Designing a minibinder against a bacterial HEPN domain-containing protein

Target, a HEPN domain-containing protein: MSNLDEILTLTLKKANDKLKAAKIDLENNLYDDSASRSYYAVYHFISAILLTKELSFSSHNQTLGAFNKEFVHQGIFPKNFTKMIYQLFSARETGDYDIRSDINKEKAVQYLDNASIIVAEIHKYLTDQGFIK

Starting binder: GEAIRRARARVDHLADKVVMLTGFLNTPTPDSDSNRETRRNLRIDIARTKTALGIARAILAALQ

Backbone model:
């Protein structure tokens, strides 16, 4: 197993654990926490897939931008991933605009569903391309 | 030092955000109410981020 294979496999497990935690938060009416875990599941797995292009960034903005440019805009993943990622990013972003929770159950469900789709499609891509088993 | 480093980090953060949001806006999406709303929100966010970036650059310049 290559170092890249090991990193991708471990990051997939962490992403799935985050999605599981987001579902538990949702079931306990913790909608902000659920949205945050949904975002971080996607963010960390996106960081991992960028390694297949030898790209790595310390910035969330550079990471999401690079994934959109190299994978979504190129047609490897559906174009609606851009909206889903932007919505997840916005849900997590600054306390100045989210000092009061406005995330209800319906929004939290949508964020978790979208995060699950993104993680699943990235997983399928990595398997199909032979980066992981 | 430290004030300059924080000011540079802020400029870099905002510049990266402009690039990211512009990339999102330039990704073609089907015409739908949801996608139109997303594009509208992206344009607003880009404009706000560019304004903040201009201010951050002015602050950095004043510290040097």
């Amino acid at each position: 197993m290559s170092n890249l294979d090991e990193i991708l496999t471990l990051t997939l497990k962490k992403a799935n654990d985050k999605l599981k935690a987001a579902k538990i938060d949702l079931e306990n009416n913790l909608y902000d926490d659920s949205a945050s875990r949904s975002y971080y599941a996607v963010y960390h797995f996106i960081s991992a897939i960028l390694l297949t292009k030898e790209l790595s960034f310390s910035s969330h903005n550079q990471t999401l931008g690079a994934f959109n440019k190299e994978f979504v805009h190129q047609g490897i993943f559906p174009k609606n991933f851009t909206k889903m990622i932007y919505q997840l990013f916005s849900a997590r972003e600054t306390g100045d605009y989210d000092i009061r929770s406005d995330i209800n159950k319906e929004k939290a469900v949508q964020y978790l569903d979208n995060a699950s789709i993104i993680v699943a499609e990235i997983h399928k891509y990595l398997t199909d391309q032979g980066f992981i088993k | 030092g430290e004030a300059i480093r924080r000011a540079r980090a802020r400029v870099d953060h905002l510049a990266d955000k402009v690039v990211m949001l512009t990339g999102f806006l330039n990704t073609p999406t089907p015409d739908s109410d949801s996608n139109r709303e997303t594009r509208r929100n992206l344009r607003i966010d880009i404009a706000r981020t560019k304004t903040a970036l201009g201010i951050a650059r002015a602050i950095l310049a004043a510290l040097q």

All structures and changes in binding described here are computed, not measured.

1. What does K17D do in the binder's first helix? Prediction: affinity is far lower, and the starting design stays. Binder Lys17 lies against the target's Asn61 and Phe89 and forms a salt bridge with its Glu93. With aspartate, the model cannot place the binder reliably. A short, negative side chain probably loses both the reach to Phe89 and the attraction to Glu93.

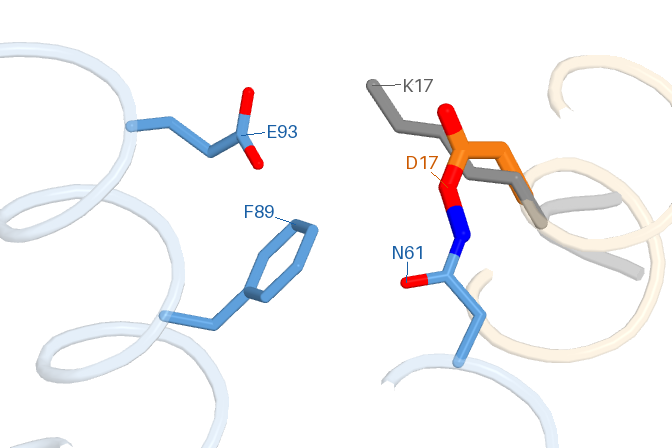
K17D, with the old side chain in gray, the new one in orange, and target Asn61, Phe89 and Glu93 in blue. Dashes in these pictures mark polar contacts in a single prediction; a bond that most other predictions lack is treated as absent in the text.

2. What about M20E, one turn along the same helix? Prediction: the binder is far less likely to bind, so methionine stays. Binder Met20 nestles among target Asn61, Leu64, Gly65 and Phe89, while the glutamate variant has no dependable modelled complex. The likely cost is burying a charge on a largely nonpolar patch.

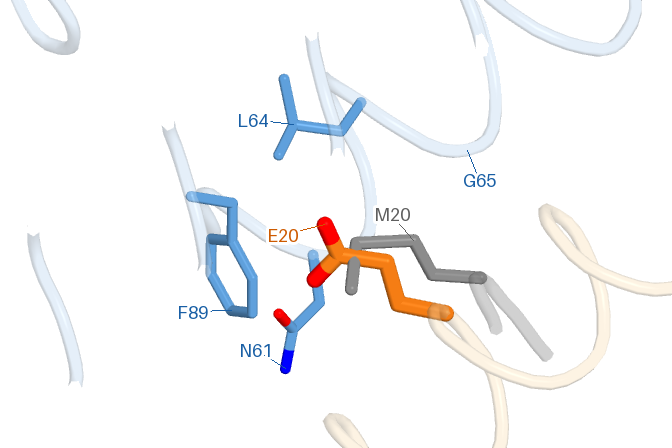
M20E beside target Asn61, Leu64, Gly65 and Phe89.

3. How does L42I fare in the binder's second helix? Prediction: affinity is about the same, and the substitution is not kept. Binder Leu42 rests against target Tyr86, and so does isoleucine. The two hydrophobic isomers appear to suit the aromatic ring equally.

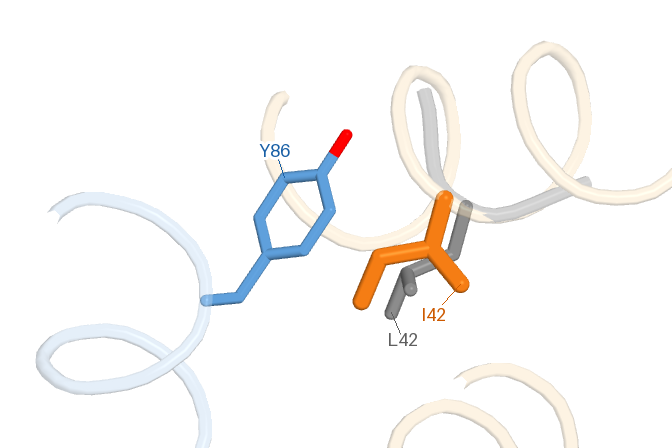
L42I beside target Tyr86.

4. What follows from H13Y, in the first helix? Prediction: affinity is higher, and this becomes the best design so far. Binder His13 hydrogen-bonds to target Asn61 through both backbone and side-chain contacts. Tyr13 keeps the backbone bond, leans on Asn61 and hydrogen-bonds to target Glu93, while binder Lys17 loses touch with Asn61. A less polar side chain may suit this spot, though this step does not separate that effect from the new contacts.

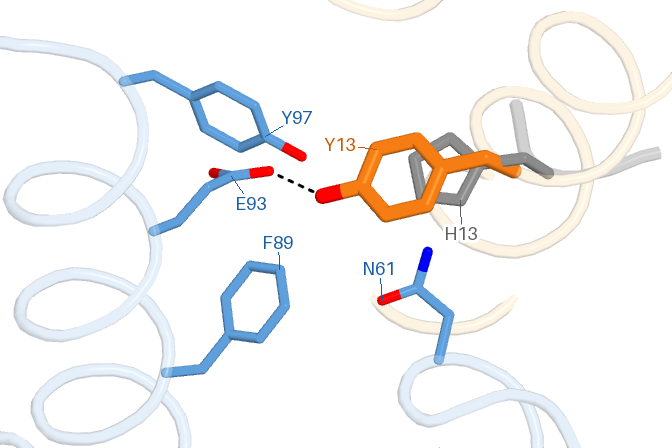
H13Y with target Asn61, Phe89, Glu93 and Tyr97.

5. At the end of that helix, what does T27H bring? Prediction: far lower affinity, so threonine stays. Binder Thr27 hydrogen-bonds to target Asn68 and touches His73, Lys79 and Thr82. Histidine still meets His73 and Lys79, and both it and the backbone of binder Gly23 gain hydrogen bonds to His73, but its links to Asn68 and Thr82 are gone. The small threonine probably fits a niche that the ring cannot.

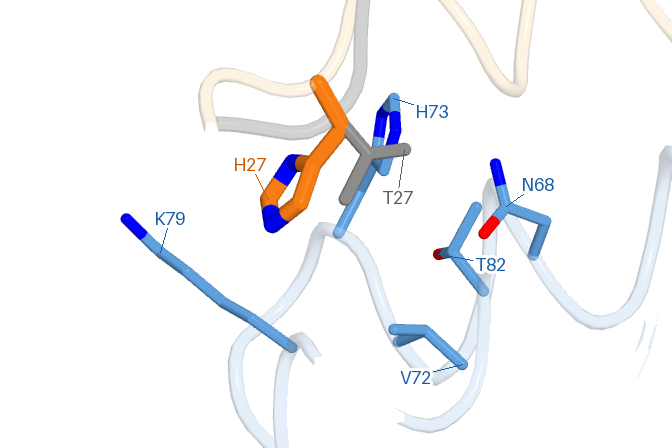
T27H among target Asn68, Val72, His73, Lys79 and Thr82.

6. What happens with a neutral side chain, K17N? Prediction: binding is far less likely, and lysine is retained. Binder Asn17 touches only target Asn61, giving up lysine's contact with Phe89 and salt bridge to Glu93. Binder Tyr13 also stops leaning on Asn61. Taken with K17D, this suggests that avoiding repulsion is not enough: the position needs lysine's length, its positive charge or both.

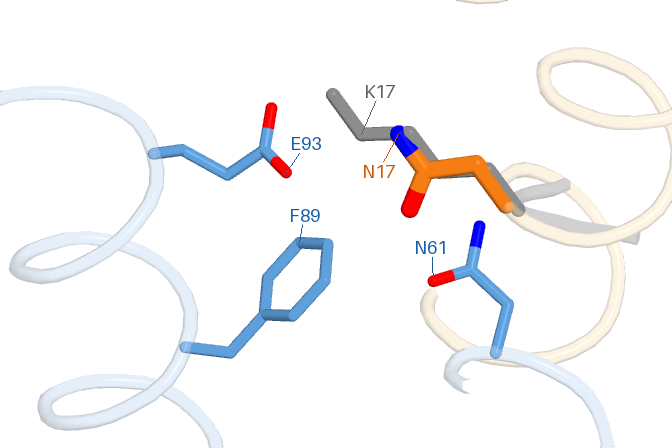
K17N near target Asn61, Phe89 and Glu93.

7. What if G23L adds a side chain to the first helix? Prediction: affinity hardly moves, and glycine stays. Binder Leu23 preserves glycine's backbone hydrogen bond to target Asn68 and adds contact with Gly65 and Lys69. There seems to be room here, but extra contact need not bring a benefit.

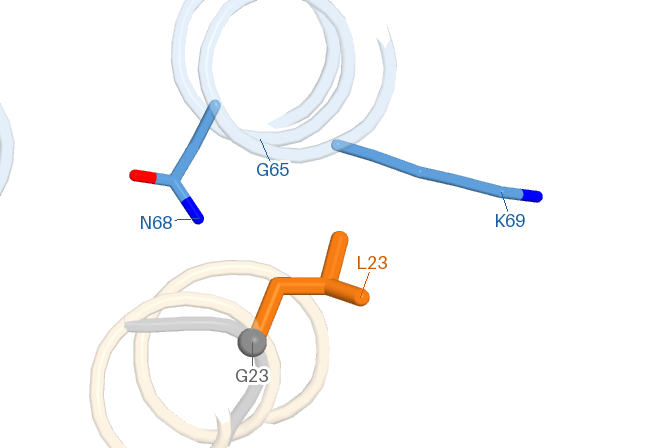
G23L with target Gly65, Asn68 and Lys69.

8. How does the interface respond to an aromatic ring, M20Y? Prediction: the design is far less likely to bind, and the substitution is dropped. Where binder Met20 fits against target Asn61, Leu64, Gly65 and Phe89, tyrosine leaves the model without a trustworthy arrangement. With M20E, this points to a site suited to a flexible, nonpolar chain of moderate size.

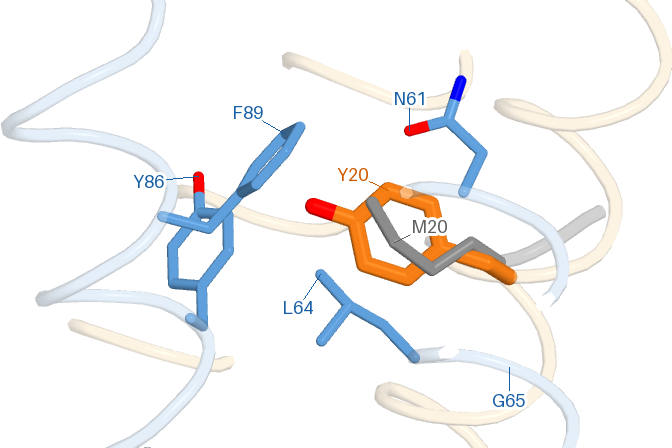
M20Y among target Asn61, Leu64, Gly65, Tyr86 and Phe89.

9. What does P28V do in the loop after the first helix? Prediction: the binder is more likely to bind, so Val28 joins Tyr13 in the best design so far. Binder Pro28 only grazes target His73 and Lys79, whereas valine settles against Thr82. Binder Thr27 gains contact with target Val72 and a hydrogen bond to His73, and binder Asn35 gains one to target Lys83. Removing proline's backbone restraint may let the whole region seat better.

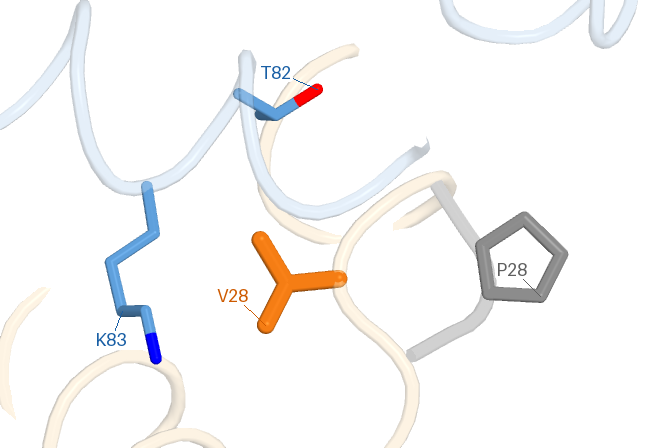
P28V, with the old binder laid onto the new pose, near target Thr82 and Lys83.

10. And N35G, in the second helix? Prediction: affinity is essentially unchanged, and asparagine stays. Binder Asn35 hydrogen-bonds to target Lys83, while glycine makes no lasting contact with the target. That bond is probably worth little, as is common when water competes for the same groups.

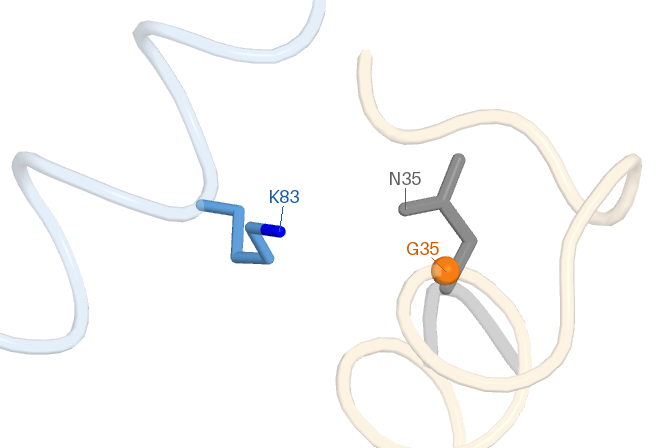
N35G near target Lys83.

11. What comes of L42S, further along that helix? Prediction: affinity is far lower, so leucine remains. Binder Leu42 lies against target Tyr86, but with serine no reliable complex emerges. A small polar group presumably cannot supply the hydrophobic surface that leucine and isoleucine offer the ring, and it may also weaken the binder's own fold.

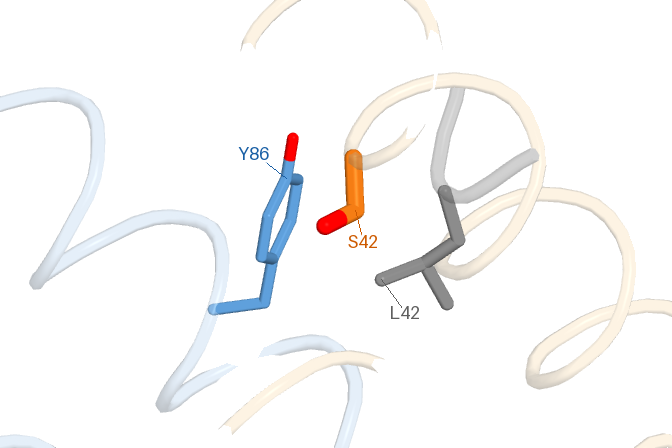
L42S beside target Tyr86.

12. How does L42I fare now that the binder carries Tyr13 and Val28? Prediction: binding is about as likely as for the best design so far, which keeps leucine. Isoleucine again takes over the contact with target Tyr86, so where the side chain branches seems to matter little in either background.

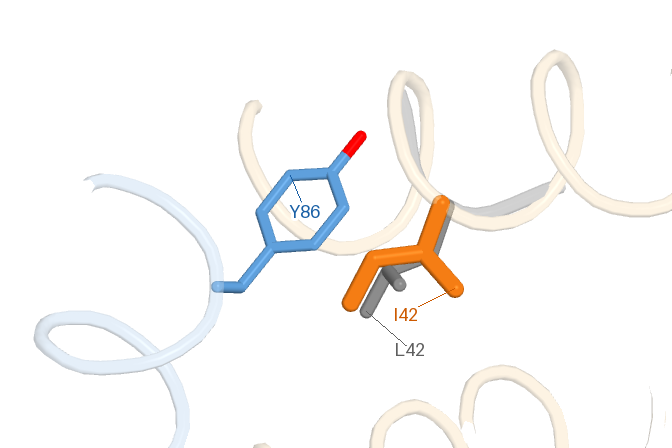
L42I next to target Tyr86.

13. What is the effect of lengthening an acid in the first helix, D16E? Prediction: little change in affinity, and aspartate stays. Binder Asp16 hydrogen-bonds to target Ser59 and touches Asn61 and Gln62. Glutamate holds on to Ser59 and Gln62 but leaves Asn61, a contact that appears dispensable.

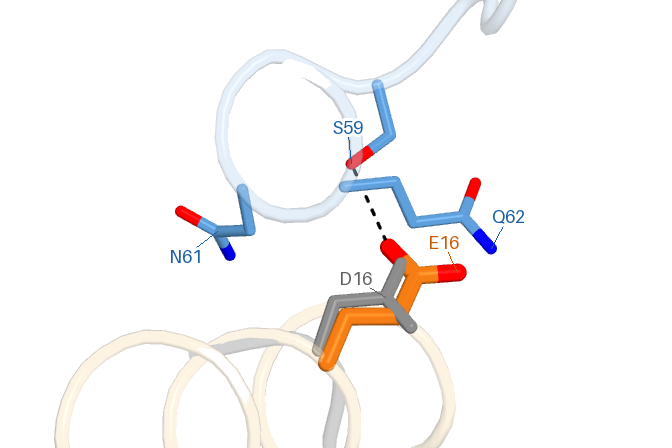
D16E with target Ser59, Asn61 and Gln62.

14. What if D16N removes the charge instead? Prediction: affinity is again about level, and the substitution is not adopted. Binder Asn16 retains only the contact with target Gln62, losing Ser59 and Asn61. Neither the charge nor the hydrogen bond seems essential here.

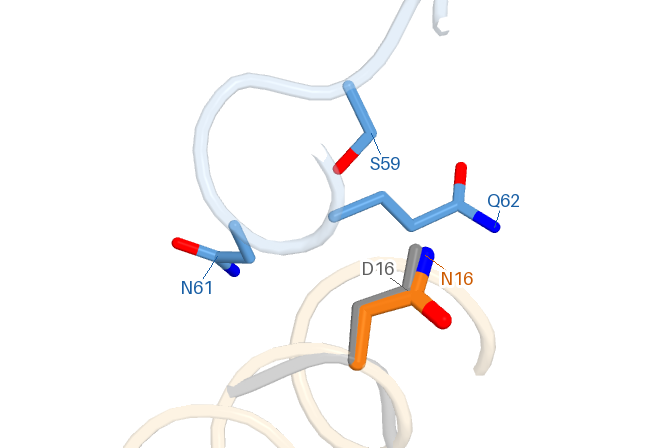
D16N with target Ser59, Asn61 and Gln62.

15. How does an unbranched chain, L42M, compare? Prediction: the design is about equally likely to bind, and leucine stays. Binder Met42 meets target Tyr86 as leucine does. The variants at this position suggest that hydrophobic bulk matters more than exact shape.

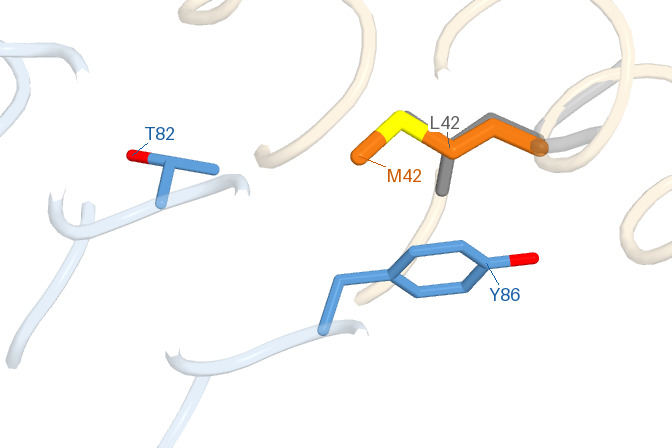
L42M near target Thr82 and Tyr86.

16. What does Y13L do in the first helix? Prediction: affinity is much the same, so tyrosine is retained. Binder Leu13 keeps the backbone hydrogen bond to target Asn61 but loses tyrosine's side-chain contact there and its bond to Glu93. Binder Lys17 regains Asn61, while binder Asp16 lets go of target Ser59 and Asn61. Tyrosine's advantage over histidine therefore may owe more to nonpolar character than to the Glu93 bond, though the contacts do not settle this.

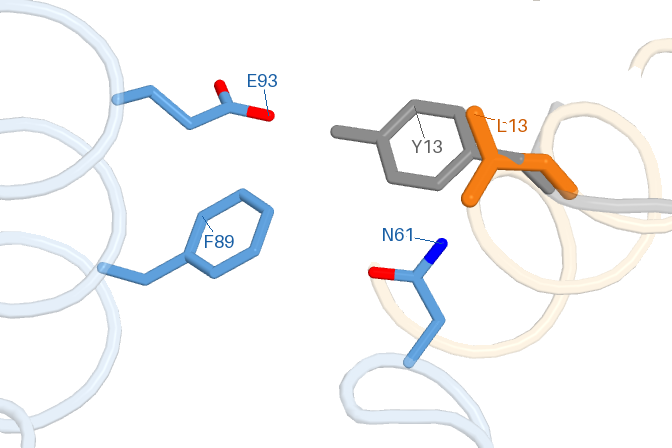
Y13L with target Asn61, Phe89 and Glu93.

The best design overall carries H13Y/P28V, and its predicted affinity is far higher than that of the starting binder, with a confidently modelled interface.

Final binder: GEAIRRARARVDYLADKVVMLTGFLNTVTPDSDSNRETRRNLRIDIARTKTALGIARAILAALQ

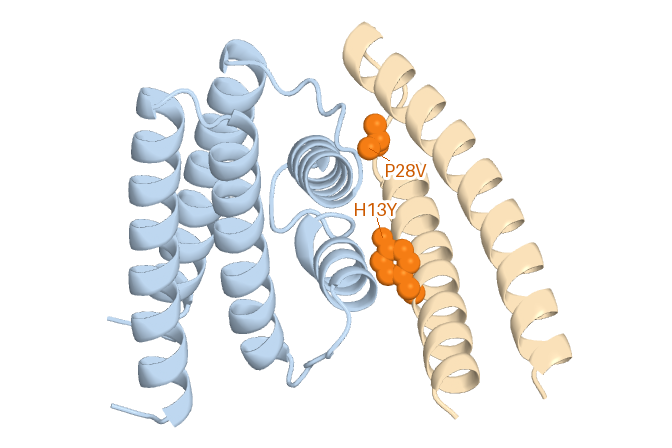
The whole final complex, with the target in pale blue, the binder in pale orange and the H13Y/P28V side chains as orange spheres.

What, then, does this target want from a binder? On the binder's first helix, the predictions favor a long, positive Lys17 for target Phe89 and Glu93, a flexible, nonpolar Met20 for the patch around target Leu64 and Phe89, and a small, hydrogen-bonding Thr27 beside target Asn68 and Thr82. On the second helix, they favor a sizeable hydrophobic residue at position 42 against target Tyr86, whether leucine, isoleucine or methionine. Binder Leu21, Phe24, Thr38 and Asp45 also meet Tyr86, but their importance is untested.

The model prefers tyrosine to histidine at binder position 13, with leucine about as good as tyrosine, and valine to proline at 28. Binder positions 16, 23 and 35 tolerate the substitutions tried without gaining from them. The predictions argue against a short acid or amide at 17, an acid or a bulky ring at 20, histidine at 27, and a small polar side chain at 42.